Side-chain substitutions in a minibinder against exodeoxyribonuclease 7 small subunit

A phenylalanine of the target, surrounded by nonpolar binder side chains, marked one end of a long helical site on the exodeoxyribonuclease 7 small subunit from Aerococcaceae. All structures and effects described here came from structure prediction, and binding was never measured.

Target sequence: MATKKKKPASFEAALAELDTIVQQLERGELPLTQALDAFKQGVELTQYCQKTLHDAQETVANMMAEEGDFVLDEDVQ

Starting binder, 86 residues: REEVFERLERIAEKMPPEMREVMLGLIEIAKAFSDEDAAELGRVVEKVTGGKENLTIAEQFRLQLEIKKHQKRVIGRRAAEFLNNN

Predicted structure:
């Protein structure tokens, strides 16, 4: 079974889900078990978002560095 | 601007381990920003925290959420500027 349990459809979707979770936690009306589940889901979402941001920054940085070339410069000439 | 990163590191030390790891990763991303974008990050942090370093769990999530929104804007602007210059 290689199916991941759940991942957000997009970075923006993950932010929206996280915002909802934060609002629920801020109200303080969740039963203990639901509050713990919300916390765990929030951690997964924030980890996803941080990795996505890191990858996006790496992509932009690499695009700027790659304008000249890339792997082709391993000196095979 | 060093003050912003030092403050965020102190806040991160008080977070649960999984959230602390995320915050440290966000700080690392921000260190690559221009001085202007890093100063704006500092204003975002101040607005969200009200100057506090002891945050509830909900406040910790809110802080990470707002930092991510800011960083998305910065990275997106950098990409757009690159495309417009070419």

Binder helix 4 ran along the site, from target Phe39 past Leu15 and Leu53 to Met64, while helix 2 lay against target Val43 through Gln57. Each round altered the current lead, initially the starting design. Substitutions always refer to the binder.

In round 1, Gly25Lys + Leu26Phe + Arg78His was predicted to be tolerated, with no clear gain, and was not kept. On binder helix 2, Lys25 found no steady partner, and Phe26 only grazed target Gln50, against which leucine had packed. Like arginine, binder His78 merely brushed target Val60 and Met64.

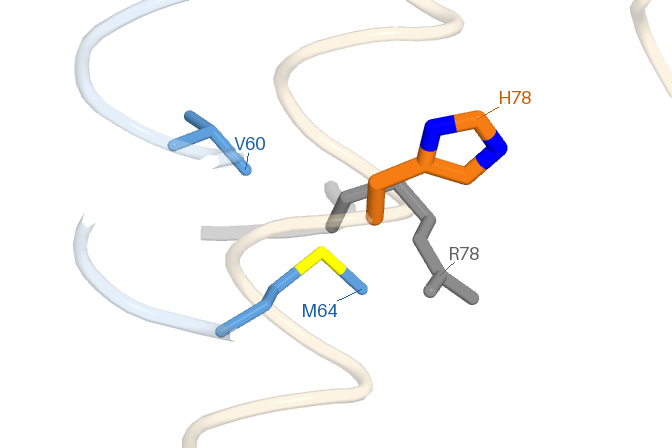
Arg78His is shown near target Val60 and Met64, with the old side chain gray, the new one orange and target residues blue. In every panel, a dashed line is a polar contact in that particular model; the text counts only contacts that most of the models share.

Round 2, Ile57Leu + Phe61His + Arg78Ile, made the modelled interaction much weaker. On binder helix 4, Ile57 and Phe61 had both met target Phe39, with Phe61 also contacting target Val22, Leu25, Gly42 and Val43. The variant could not be placed reliably, possibly because polar histidine suited this nonpolar patch poorly.

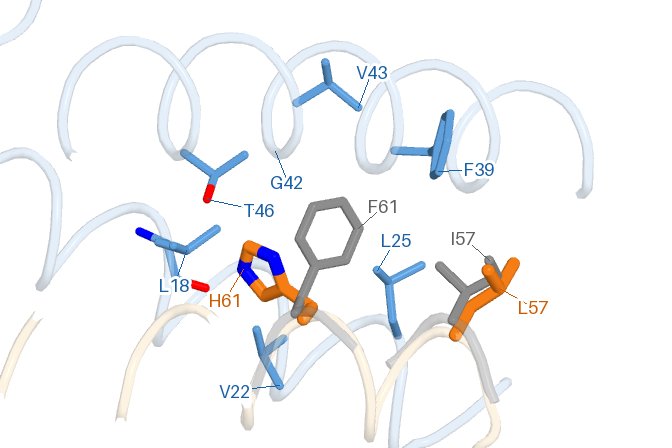
Phe61His + Ile57Leu is overlaid on the earlier pose, near target Leu25, Phe39 and Val43.

Leu26Lys + Phe61Tyr + Arg62Lys, in round 3, was predicted to be severely damaging. No dependable pose emerged. Binder Arg62 had formed salt bridges with target Asp19 and Glu26, which lysine may span less readily, and tyrosine would bring a hydroxyl into nonpolar surroundings.

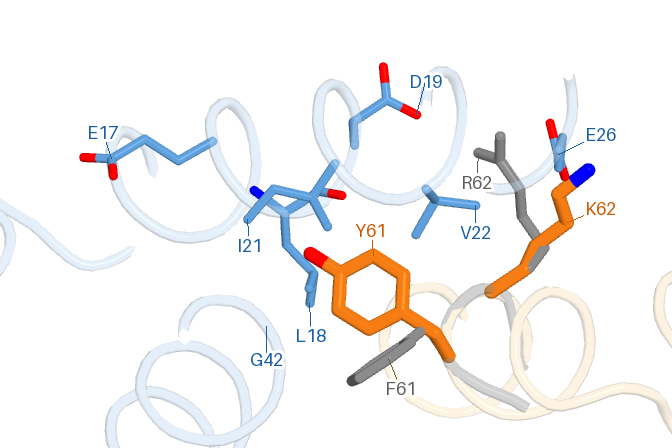
Phe61Tyr + Arg62Lys is overlaid on the earlier pose, near target Asp19, Val22 and Glu26.

The modelled interaction weakened with Val22Ala + Gly25Asn + Asn86Glu in round 4. Alanine gave up most of valine's packing against target Thr46, Gln47 and Gln50, although binder Asn25 reached Gln50. The binder's terminal residue lost its hydrogen bond to target Glu67, perhaps through charge repulsion, and hydrogen bonds to target Thr46 also disappeared.

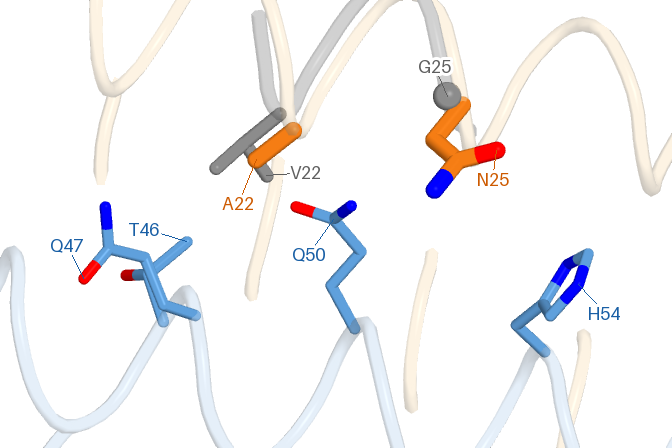
Val22Ala + Gly25Asn is shown with target Thr46, Gln47, Gln50 and His54.

In round 5, Leu26Phe + Lys72Ser + Arg78Met was predicted to be advantageous and became the current lead. On binder helix 4, Ser72 stayed against target Phe11 but lost lysine's salt bridge to target Glu12, while Met78 settled against target Val60. This nonpolar contact may have helped, although no substitution was isolated. Binder Phe26 again only skimmed target Gln50.

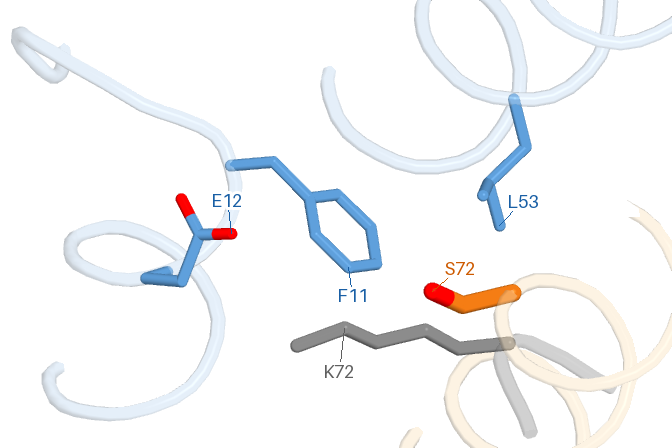
Lys72Ser is shown with target Phe11, Glu12 and Leu53.

Round 6, Phe26Tyr + Lys68Met + Ser72Leu, weakened the modelled interaction. The binder shifted: its residue 68 left target Thr46, Cys49, Gln50 and Leu53 for Ile21, Val22 and Phe39. Binder Leu72 moved to target Leu18 and Asp19, and binder Tyr26 hydrogen-bonded to the backbone of target Val43. The added nonpolar surface may have favored another arrangement.

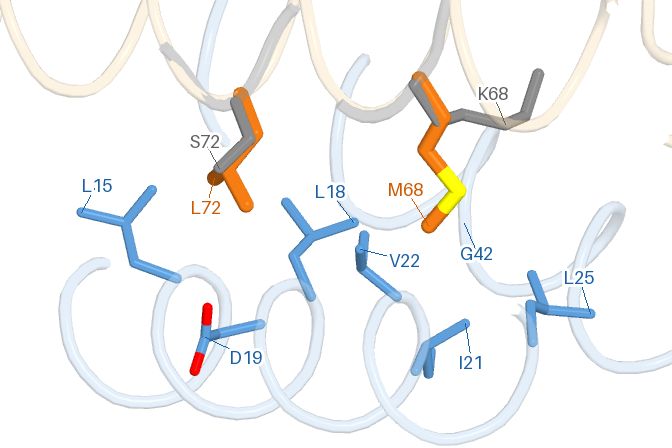
Lys68Met + Ser72Leu is shown near target Leu18, Ile21 and Val22, with the old binder laid onto the new pose.

Glu18Val + Met19Leu + Gln64Arg was predicted to be highly damaging in round 7. The original residues had rested against target Val43, Phe39 and Thr46, respectively. Arginine may have been too large or too charged there, but without a reliable pose the cause remained unclear.

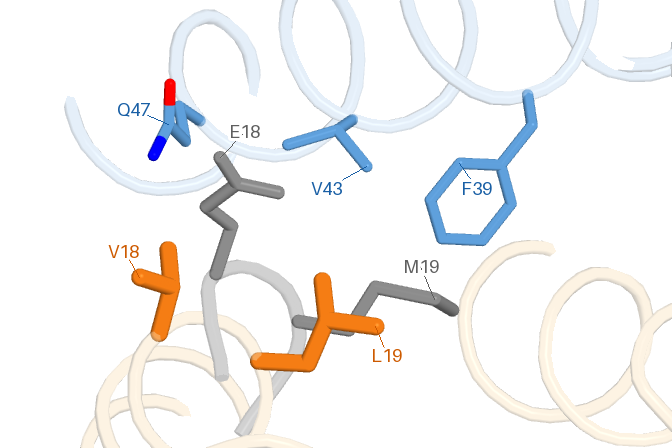
Met19Leu + Glu18Val is shown with target Phe39, Val43 and Gln47.

With Ile57Val + Phe61Tyr + Leu65Phe in round 8, the modelled interaction became far weaker. Binder Leu65 had fitted against target Leu15, Leu18 and Asp19, one helical turn from binder Phe61. Enlarging both side chains may have crowded this face, though the variant's placement was uncertain.

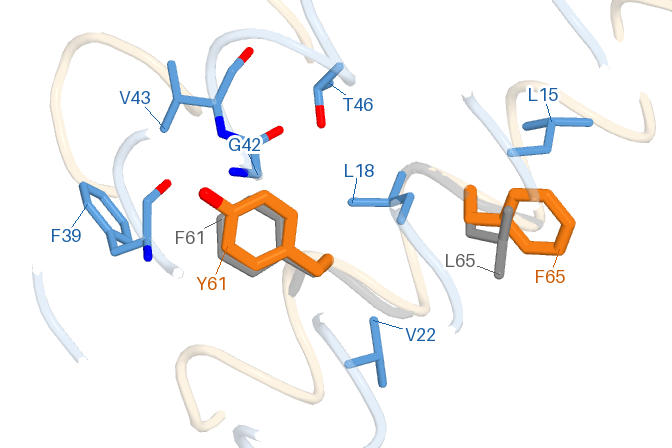
Phe61Tyr + Leu65Phe is overlaid on the earlier pose, near target Leu15, Leu18 and Phe39.

In round 9, Val22Thr + Ala32Ser + Lys68Ile made the modelled interaction much stronger and became the current lead. Binder Ile68 lost lysine's hydrogen bond to target Gln50 but nestled among target Phe11, Leu15, Thr46, Cys49 and Leu53. A compact, branched hydrocarbon plausibly suited this largely nonpolar pocket better than a charged chain. On binder helix 2, Ser32 added a hydrogen bond to target Gln57, and Thr22 retained contact with target Thr46 and Gln50. The gain could not be assigned to one substitution.

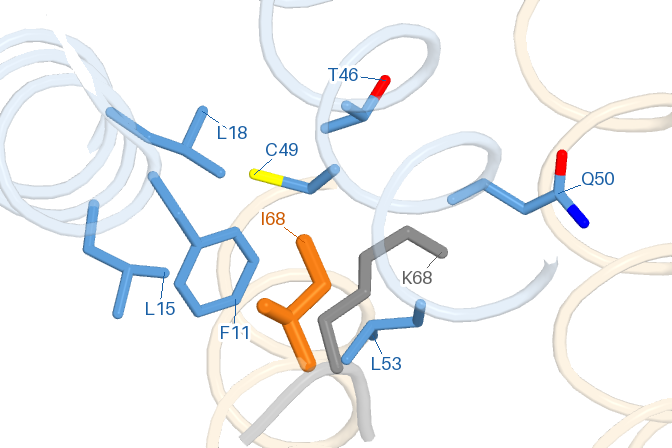
Lys68Ile is shown with target Phe11, Leu15, Thr46, Cys49 and Leu53.

Round 10, Phe26Ser + Ile29Gln + Ala58Tyr, was predicted to be severely damaging. Small Ser26 on the binder largely lost the packing against target Gln50 that phenylalanine had acquired in round 9. Binder Gln29 hydrogen-bonded to target Gln57 and the Leu53 backbone, perhaps without repaying the cost of burying an amide. Binder Tyr58 kept alanine's partners.

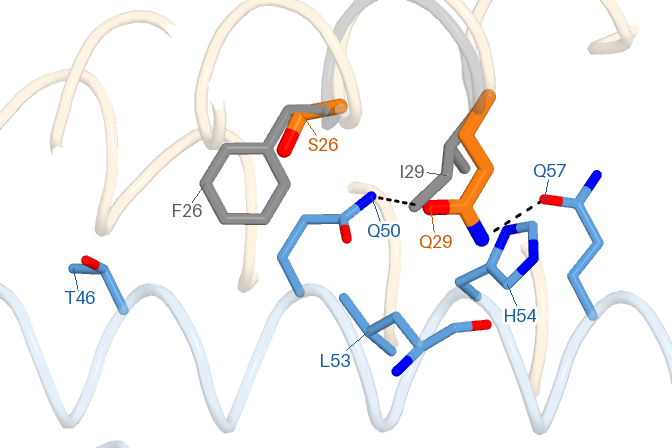
Ile29Gln + Phe26Ser is shown with target Gln50, Leu53, His54 and Gln57.

Ser32Pro + Ile68His + Phe82Trp left the modelled interaction far weaker in round 11. Histidine lost isoleucine's contacts with target Phe11 and Leu53, consistent with a pocket preferring aliphatic residues. Proline removed the serine hydrogen bond to target Gln57 and may have strained helix 2, while tryptophan lost contact with target Glu67.

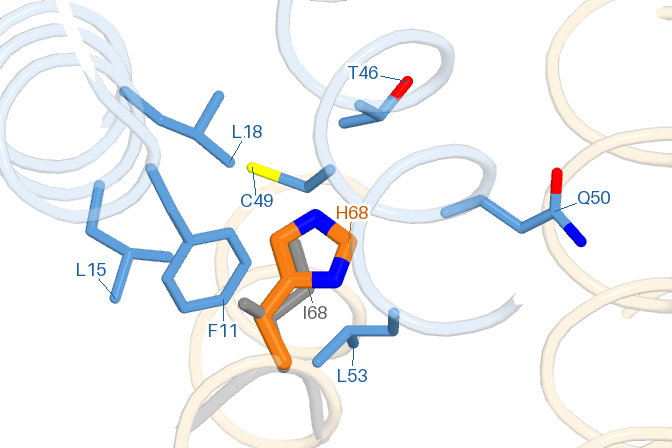
Ile68His is shown with target Phe11, Leu15, Cys49 and Leu53.

In round 12, Glu18Pro + Arg62Asn + Ile68Tyr was predicted to be highly damaging. Short, neutral asparagine abolished the salt bridges to target Asp19 and Glu26. Tyrosine no longer met target Leu15 or Thr46, suggesting that a flat ring fitted the pocket poorly. Proline still touched target Val43.

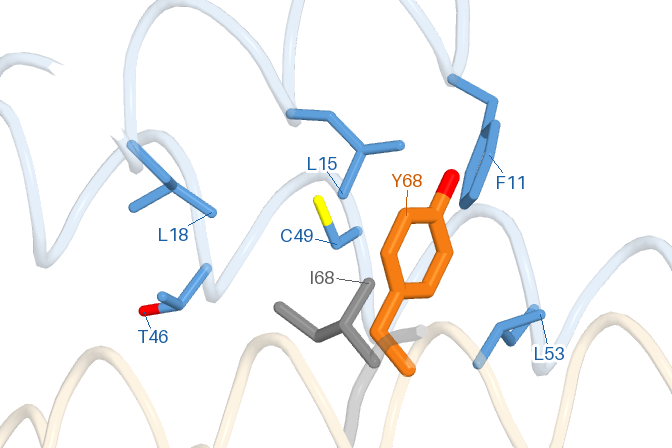
Ile68Tyr is shown with target Phe11, Leu15, Thr46 and Leu53.

Round 13, Thr22Gly + Phe26Leu + Phe61Tyr, gave a weaker modelled interaction. Glycine removed threonine's packing against target Thr46 and Gln50, whereas leucine maintained contact with Gln50. Tyrosine hydrogen-bonded to the target backbone at Phe39 and Val43 but stopped packing against Val43 and Thr46, possibly an unfavorable exchange.

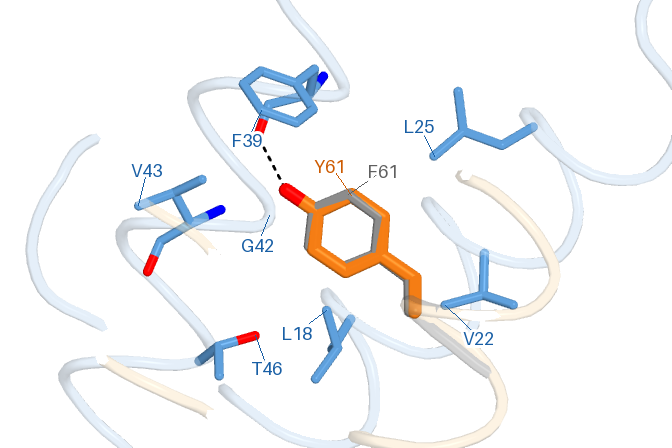
Phe61Tyr is shown with target Leu25, Phe39, Val43 and Thr46.

Ile29Leu + Ala58Tyr + Leu83Ile was predicted to be damaging in round 14. Binder residue 29 lost contact with target His54, and both its backbone and binder Ser32 lost hydrogen bonds to target Gln57. Shape may therefore have mattered here as well as hydrophobicity. Binder Tyr58 gained no new partners, and Ile83 stayed off the interface.

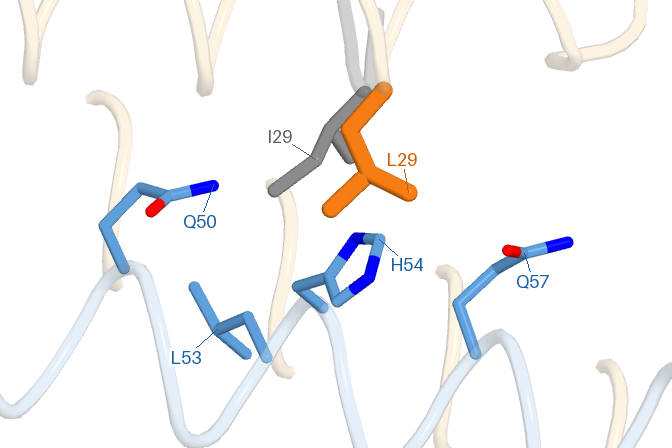
Ile29Leu is shown with target Gln50, Leu53, His54 and Gln57.

With Phe26Thr + Phe33Thr + Phe82Trp in round 15, the modelled interaction got weaker. The smaller threonines loosened packing at target Gln50 and removed a glancing contact with target Gln57. Near the end of helix 4, tryptophan exchanged contact with target Glu67 for a hydrogen bond to the backbone of target Met63.

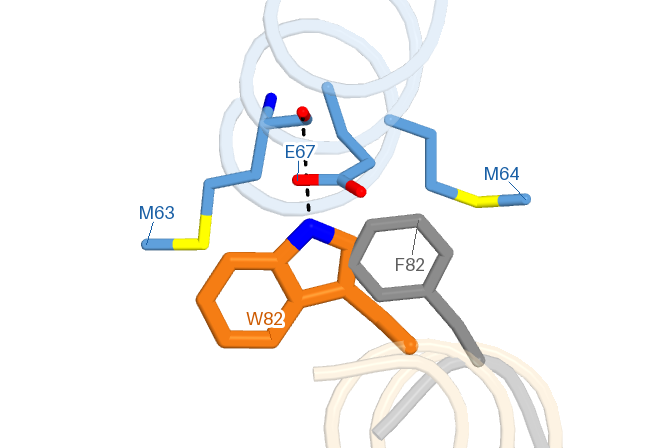
Phe82Trp is shown with target Met63, Met64 and Glu67.

In round 16, Thr22Asp + Gly25Thr + Ile57Leu was predicted to be damaging. Aspartate hydrogen-bonded to target Gln50, threonine reached target Gln50 and His54, and leucine remained against target Phe39. These contacts did not explain the decline, although binder Phe61 lost touch with target Thr46 and partly burying a charge may have been costly.

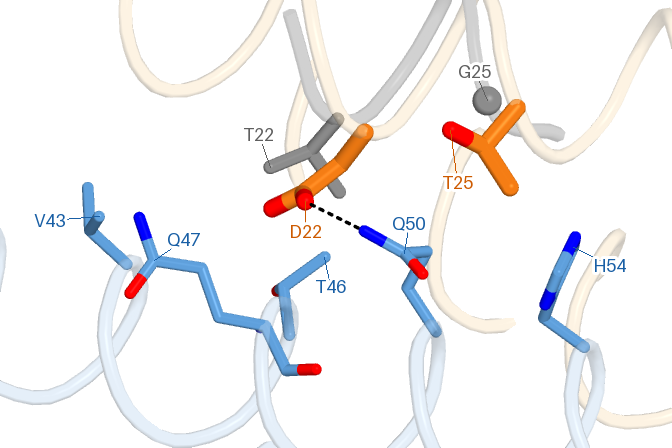
Thr22Asp + Gly25Thr is shown with target Thr46, Gln47, Gln50 and His54.

The best design overall came from round 9 and carried Val22Thr + Leu26Phe + Ala32Ser + Lys68Ile + Lys72Ser + Arg78Met. Its interface was confidently predicted, and its modelled interaction was much stronger than that of the starting design.

Final binder: REEVFERLERIAEKMPPEMRETMLGFIEIAKSFSDEDAAELGRVVEKVTGGKENLTIAEQFRLQLEIIKHQSRVIGRMAAEFLNNN

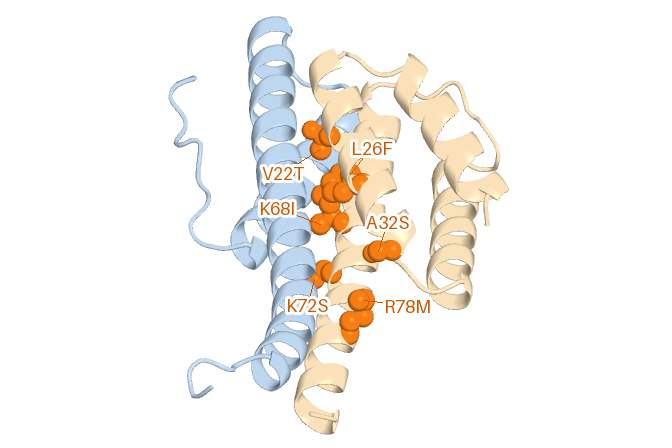
The final complex is shown with the target pale blue, the binder pale orange and side chains differing from the start as orange spheres.

Taken together, the predictions favored a nonpolar ridge on binder helix 4: Phe61 beside target Phe39, Leu65 against target Leu18, compact Ile68 between target Phe11 and Leu53, and Phe82 against target Met63 and Met64. Alongside it, they favored binder Arg62 pairing with target Asp19 and Glu26. On helix 2, the preferred combination placed Thr22 and Phe26 against target Gln50, branched Ile29 against target His54, and Ser32 within hydrogen-bonding reach of target Gln57.

Because substitutions always came in groups, these preferences remained inferences. The predictions disfavored binders with histidine or tyrosine at 61 or 68, methionine at 68, tryptophan at 82, alanine, glycine or aspartate at 22, or the tested replacements for Ile29 and Arg62. New hydrogen bonds repeatedly failed to rescue variants that had given up packing.